The target is a type II toxin-antitoxin system RelE/ParE family toxin from Rhizobium.

Target sequence: MVAYRFYARADEAQDKIWSDTVEASGEKPADACILGLHAYLQRLCRDRLIWRRLPQRLAVQRSAYIGRYEHHYVFLREFDSGDLGVMSVLQNV

Starting minibinder sequence: GVSLEERALAYRLLGQQVRMMAASLSDEERAKLRKKAEETRREIREALKAGDLDEAFAALVNFMEEN

Structure prediction before any mutation:
């Protein structure tokens, strides 16, 4: 079964996104944003055909991928297990 | 081509990544991070000049892997 896992920085990014969204819009929109992000990641785990692969660079040993959920960009790796690794979650605001 | 908004996106995402990484670093580590970030910014600029947004994102991923 394919799962997704967060790198430490990506976990911290989720906490910041939640708290920033609470300040801007309240707890209900913040919860919806995080739940939507996780639902999007679950969809990626079910459907590898929608993964957008980035060009390979010399210093990078493994393929990287990018995904977009609303105003957020997720940067992704595939672990040897086949699990999806979330390296970073960044916001275009 | 790459639109003005897409160019701004690549630079803004690099800036966010740097701020997140720098929060827990010493002054020496921050200076090293800034130098790496400057190199990455130049790589992003070159990719964007070539009209290749995905190459700009790849440069950002390389920066994440190195730091």
């Amino acid at each position: 079964m394919v799962a997704y896992r967060f790198y430490a920085r990506a976990d911290e990014a989720q906490d910041k996104i939640w708290s920033d969204t609470v300040e801007a819009s309240g707890e209900k929109p913040a919860d919806a944003c995080i739940l939507g992000l996780h639902a999007y990641l679950q969809r990626l785990c079910r459907d590898r055909l929608i993964w957008r692969r980035l060009p390979q660079r010399l210093a990078v040993q493994r393929s990287a991928y990018i995904g977009r959920y609303e105003h957020h960009y997720v940067f992704l790796r595939e672990f040897d297990s086949g699990d999806l690794g979330v390296m970073s979650v960044l916001q275009n605001v | 081509g790459v639109s003005l908004e897409e160019r701004a996106l690549a630079y803004r995402l690099l800036g966010q990544q740097v701020r997140m990484m720098a929060a827990s670093l010493s002054d020496e580590e921050r200076a090293k991070l800034r130098k790496k970030a400057e190199e990455t910014r130049r790589e992003i600029r070159e990719a964007l000049k070539a009209g290749d947004l995905d190459e700009a994102f790849a440069a950002l991923v390389n920066f994440m892997e190195e730091n």

All structures and binding outcomes described here are computed rather than measured.

The first candidate, L9->K/A59->F, is predicted to be neither tighter nor looser than the starting design, which remains the running best. In the binder's first helix, L9 lies against target Y73 and N92, and lysine trades this packing for a hydrogen bond to N92. In the third helix, F59 rests on target R57, which alanine only grazed. Binder L13 loses contact with target F75, and binder E43 its salt bridge to target R57, so gains and losses may cancel.

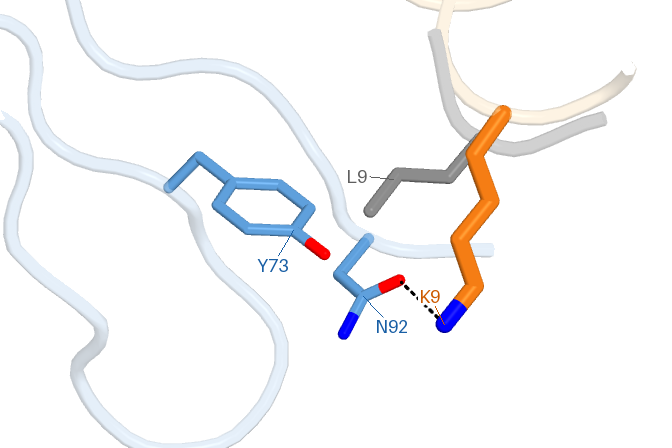
L9->K beside target Y73 and N92, with the old side chain in gray, the new one in orange and target residues in blue. In every panel, a dashed line is a polar contact in that particular model; only those that persist from model to model count as bonds in the text.

L9->T/Q17->N: predicted binding deteriorates versus the running best. Binder Q17, in the first helix, hydrogen-bonds to target S88 and leans on target L90. The variant cannot be placed reliably, so its contacts are unknown, but asparagine may be too short to reach these partners, and both new residues are poorer helix formers.

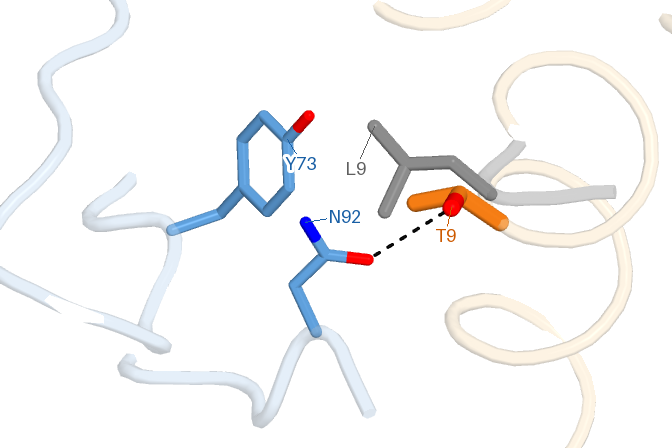
L9->T, shown with target Y73 and N92.

With L9->A/Q17->Y, the binder is expected to hold the target about as firmly as before, and neither substitution is kept. Alanine scarcely reaches target Y73 and N92. Tyrosine gives up the hydrogen bond to target S88 but lies against target R9 and L90, while binder F57 picks up target Y73. Leucine at position 9 thus seems dispensable, at least when other contacts form.

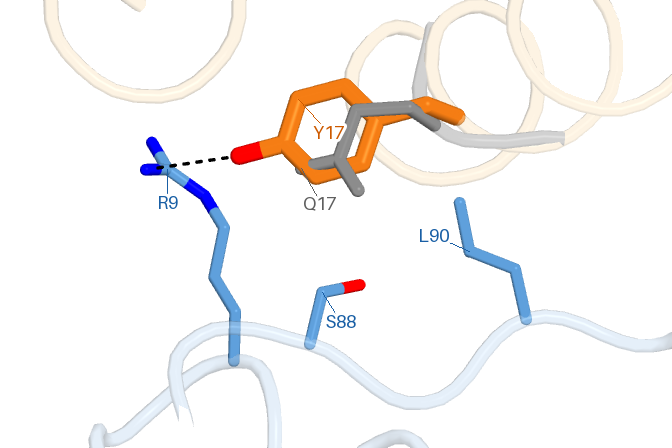
Q17->Y among target R9, S88 and L90.

The R12->D/Q16->E variant is computed to bind less strongly than the running best. In the first helix, R12 skims target N92 and V93, while Q16 meets target L90 and Q91 and hydrogen-bonds to the latter's backbone. No dependable structure emerges. Glutamate lacks the amide's hydrogen-bond donor, and two acids one turn apart may also destabilize the helix.

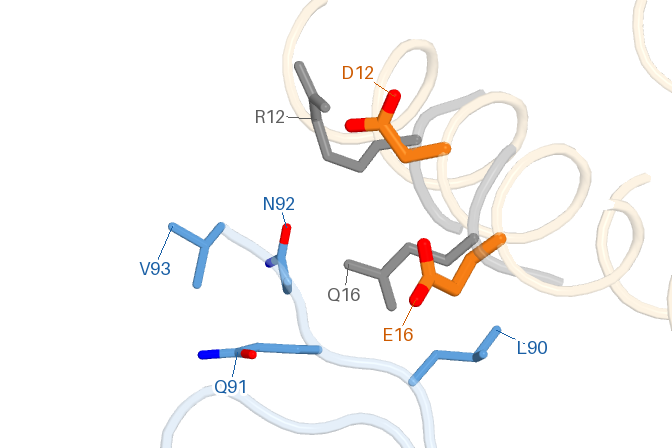
R12->D/Q16->E alongside target L90, Q91, N92 and V93.

A59->G/V61->Q is predicted to make a looser binder than the running best. Binder A59 is peripheral, but V61, also in the third helix, occupies a nonpolar patch formed by target A64, F75 and M87. Although the new arrangement is uncertain, a longer polar side chain plausibly fits this patch poorly, and glycine may weaken the helix.

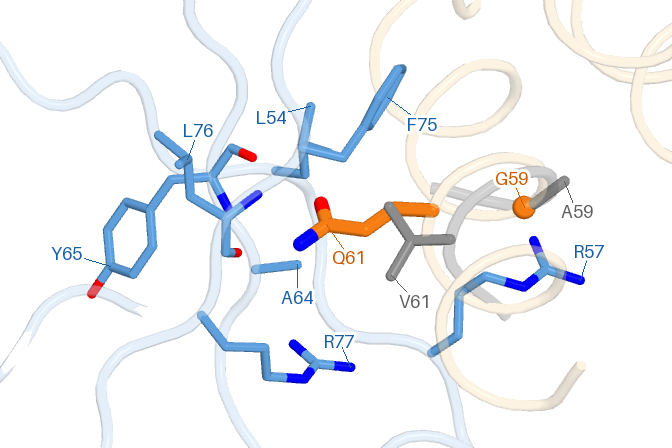
A59->G/V61->Q laid onto the running best's pose, with target residues including R57, A64 and F75.

F57->V/V61->F: modelled binding weakens against the running best. Binder F57 sits against target L54, I66 and F75, one helical turn from binder V61. The exchange preserves overall hydrophobicity yet yields no trustworthy complex. Shape probably matters, with valine leaving a gap at position 57, phenylalanine crowding position 61, or both.

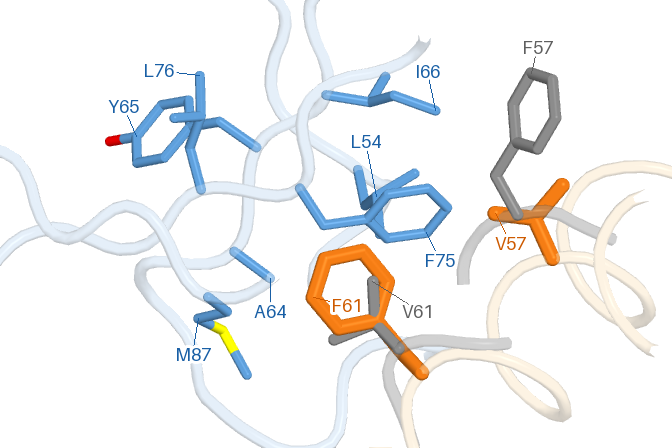
F57->V/V61->F near target L54, A64, I66, F75 and M87.

With D54->I/V61->H/E65->D, the binder is predicted to hold the target less firmly. Binder D54 forms a salt bridge with target R52 and touches target L54 and P55, while binder E65, further along the third helix, lies on target M87. The replacements' contacts are unresolved, but isoleucine cannot keep the salt bridge, histidine brings bulk and polarity to the nonpolar patch, and aspartate has less reach.

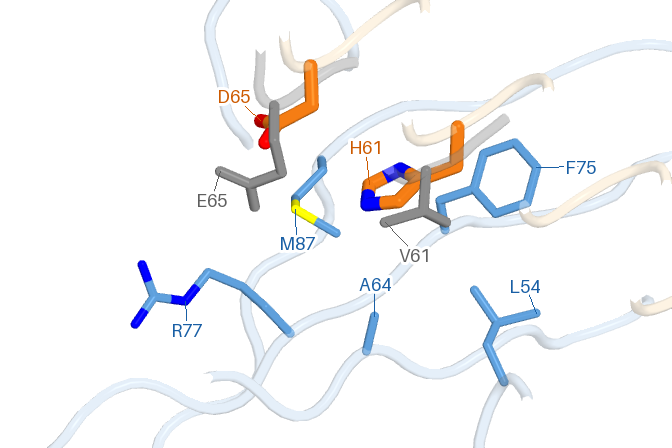
V61->H/E65->D with target L54, A64, F75, R77 and M87.

For the M20->F/E43->A/L60->H variant, computed binding is weaker than that of the running best. Each helix has a contact altered: binder M20 with target A13, binder E43 with target R57, and binder L60 with target F75. Without a reliable model the cause stays open. The first candidate lost the E43 salt bridge at no net cost, which points tentatively to the bulky phenylalanine or the polar histidine.

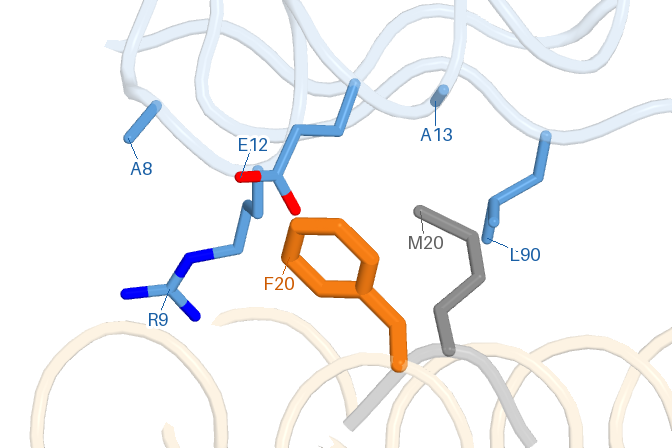
M20->F beside target A8, R9, E12, A13 and L90.

Q16->R/E43->D/L60->G is expected to loosen binding relative to the running best. The substitutions replace the amide that bonds to the backbone of target Q91, shorten the acid facing target R57 and remove a side chain covering target F75. The resulting geometry is unclear, although glycine could cost both packing and helix stability.

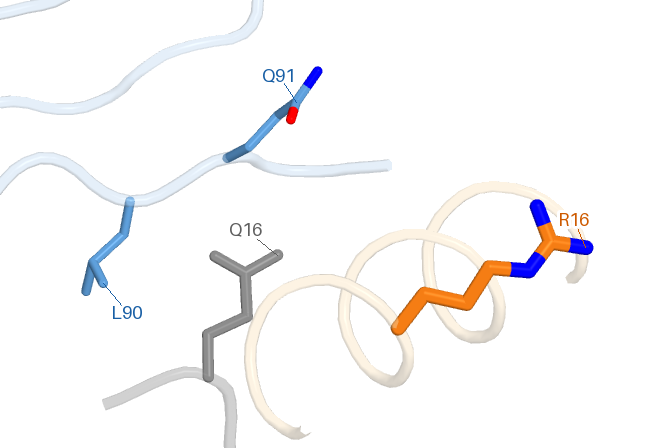
Q16->R superimposed on the running best's pose, with target L90 and Q91.

L9->A/L13->Y/D54->E: predicted binding falls below the running best. Binder L13, in the first helix, nestles among target Y73, F75 and L90. The variant has no well-defined placement, but since alanine at position 9 was tolerated earlier, the likelier causes are an oversized tyrosine or a longer acid misaligned with target R52.

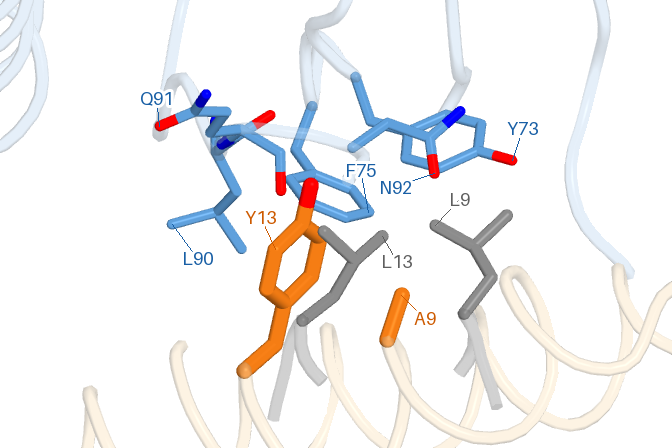
L9->A/L13->Y with target Y73, F75, L90, Q91 and N92.

With L13->I alone, the modelled binder holds the target less firmly. Isoleucine matches leucine in size and hydrophobicity but branches closer to the backbone. Its contacts cannot be established, yet the result suggests that the site between target Y73, F75 and L90, or the helix itself, prefers leucine's shape.

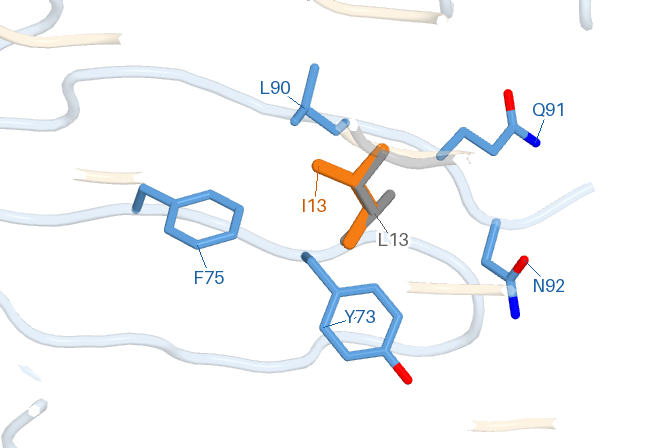
L13->I laid onto the running best's pose, near target Y73, F75 and L90.

The L9->I/L13->W/M20->N variant is predicted to bind less strongly than the running best. Its position on the target is undetermined. Tryptophan may overfill the site beside target F75 and L90, although changed packing at binder position 9 or loss of the methionine that touches target A13 could also contribute.

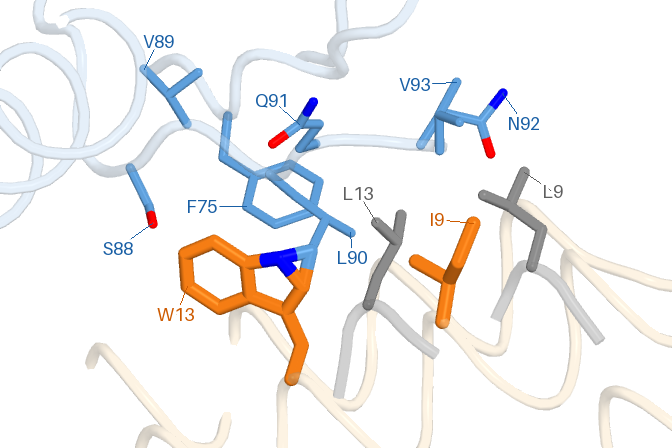
L9->I/L13->W with target F75 and the stretch from S88 to V93.

L9->F/E43->A/F57->Y makes the binder looser than the running best in the prediction. Tyrosine adds a hydroxyl to a ring surrounded by nonpolar target L54, I66 and F75, where burying it could be costly. Lacking a credible structure, this cannot be separated from the larger residue at binder position 9 or removal of the acid paired with target R57.

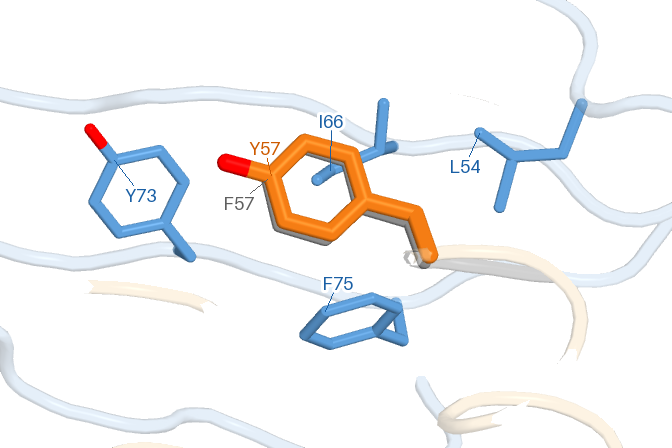
F57->Y overlaid on the running best's pose, with target L54, I66, Y73 and F75.

V61->S/E65->L: predicted binding improves, and this candidate replaces the starting design as the running best. Serine only brushes target A64, F75 and M87, where valine packed, while leucine keeps the contact with target M87 and adds target R77. Binder Q16 loses its packing against target Q91, and binder N67 its backbone hydrogen bond to target R9. The nonpolar surface at position 65 may supply the gain, but neither substitution is tested alone. As glutamine, phenylalanine and histidine all appeared in weaker candidates, position 61 may need smallness more than hydrophobicity.

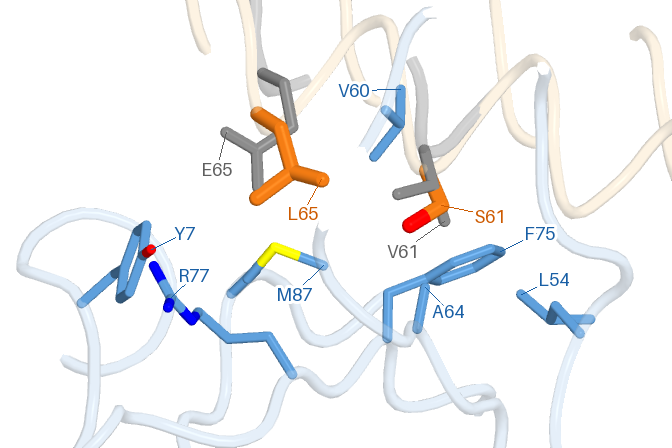
V61->S/E65->L with target residues including A64, F75, R77 and M87.

With R12->N, the binder is expected to hold the target about as firmly, so arginine stays. In the running best, binder R12 hydrogen-bonds to target N92 and rests on target V93, whereas asparagine makes no persistent contact. These interactions with the end of the target chain apparently contribute little.

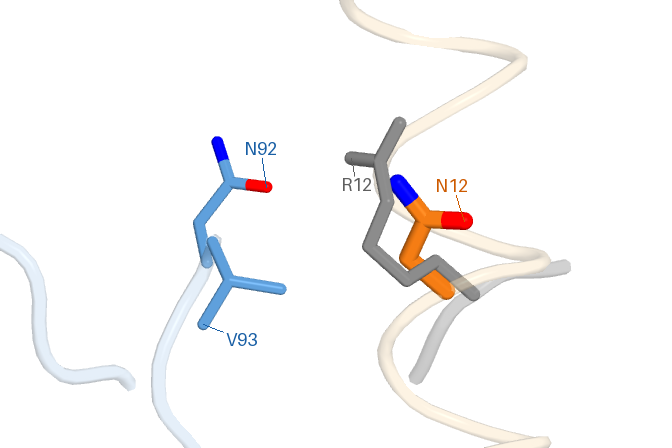
R12->N next to target N92 and V93.

The E55->L/M64->I variant is computed to bind more strongly than the running best, and both third-helix substitutions are carried forward. Leucine exchanges a salt bridge with target R57 for packing against target P55, and isoleucine retains methionine's partners, target F75, M87 and S88. Binder Q17 and S61 settle against target L90 and F75, respectively, and the backbone of binder N67 regains its bond to target R9. Added nonpolar contact and a less flexible side chain may together seat the helix better.

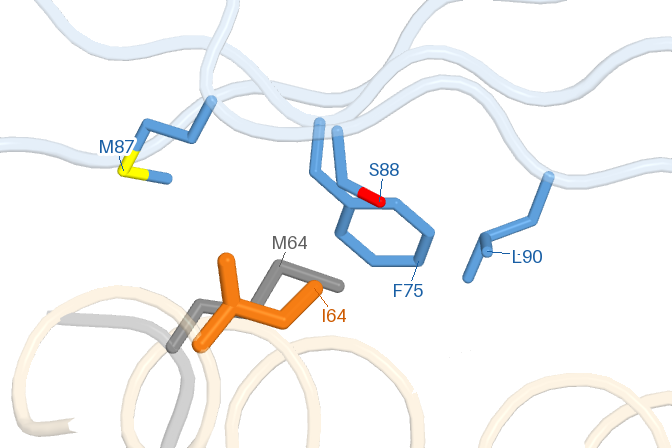
M64->I among target F75, M87, S88 and L90.

L14->F is predicted to make a tighter binder, which becomes the running best. Neither residue at this first-helix position contacts the target consistently, and the only interface change is that binder L65 loses a contact with target R62. The contacts do not explain the gain, though an effect on the binder's own fold is possible.

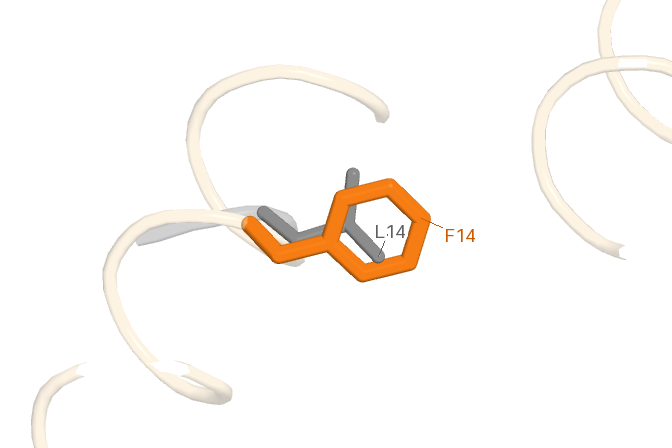
L14->F, with no target residue near enough to be drawn.

G15->A/M20->Q/L65->W: modelled binding improves over the running best, and all three are kept. Where leucine touched only target M87, tryptophan spreads across target R62, S63, A64, R77 and M87. Binder M20, by now lying against target R9, gives way to a glutamine that hydrogen-bonds to the backbone of target V89. Position 15 has no lasting target contact, but alanine may steady the first helix. Target R62 gains a hydrogen bond with binder N62 and a salt bridge with binder E66, while binder L13 and D54 lose their packing on target F75 and L54, respectively. The broad indole ring is a plausible contributor, but its effect is not isolated.

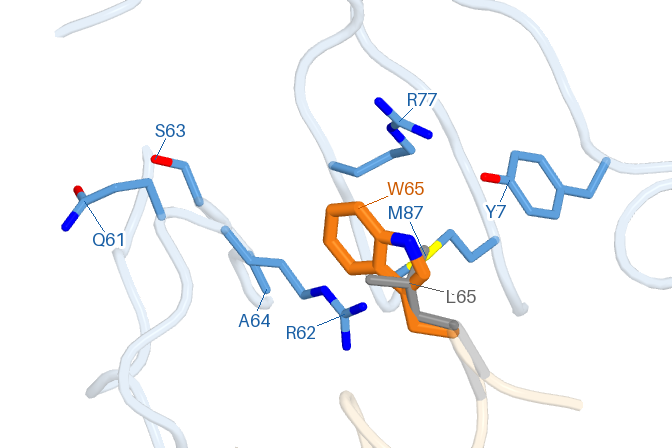
L65->W with target residues including R62, S63, A64, R77 and M87.

This candidate is the best overall and is predicted to bind far better than the start, from which it differs by L14->F/G15->A/M20->Q/E55->L/V61->S/M64->I/E65->W.

Final sequence: GVSLEERALAYRLFAQQVRQMAASLSDEERAKLRKKAEETRREIREALKAGDLDLAFAALSNFIWEN

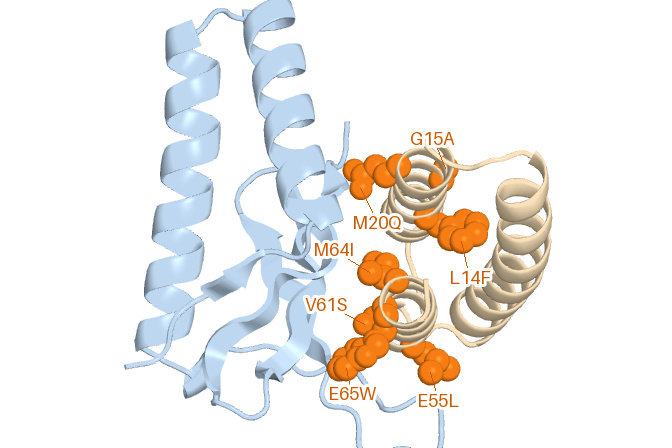
The whole final complex, with the target in pale blue, the binder in pale orange and side chains that differ from the start as orange spheres.

The predictions favor a binder that covers the target's nonpolar strand surface around I66, Y73, F75, M87 and L90. On the binder, this means leucine at 13 and 60, phenylalanine at 57, a small residue at 61, isoleucine at 64 and a large hydrophobic residue such as tryptophan at 65, with leucine at 55 and, away from the interface, phenylalanine at 14. Polar contacts border this core: binder Q16, Q17 and Q20 hydrogen-bond along the target strand from S88 to Q91, and binder E43, D54 and E66 pair with target R57, R52 and R62, respectively. Binder positions 9 and 12 appear more permissive.

The predictions disfavor replacing binder L13 or F57, enlarging position 61, introducing glycine into the third helix and placing a charge at position 16. Of these preferences and cautions, only those at binder positions 12, 13 and 14 rest on single substitutions; the others are inferred from combined changes and modelled contacts.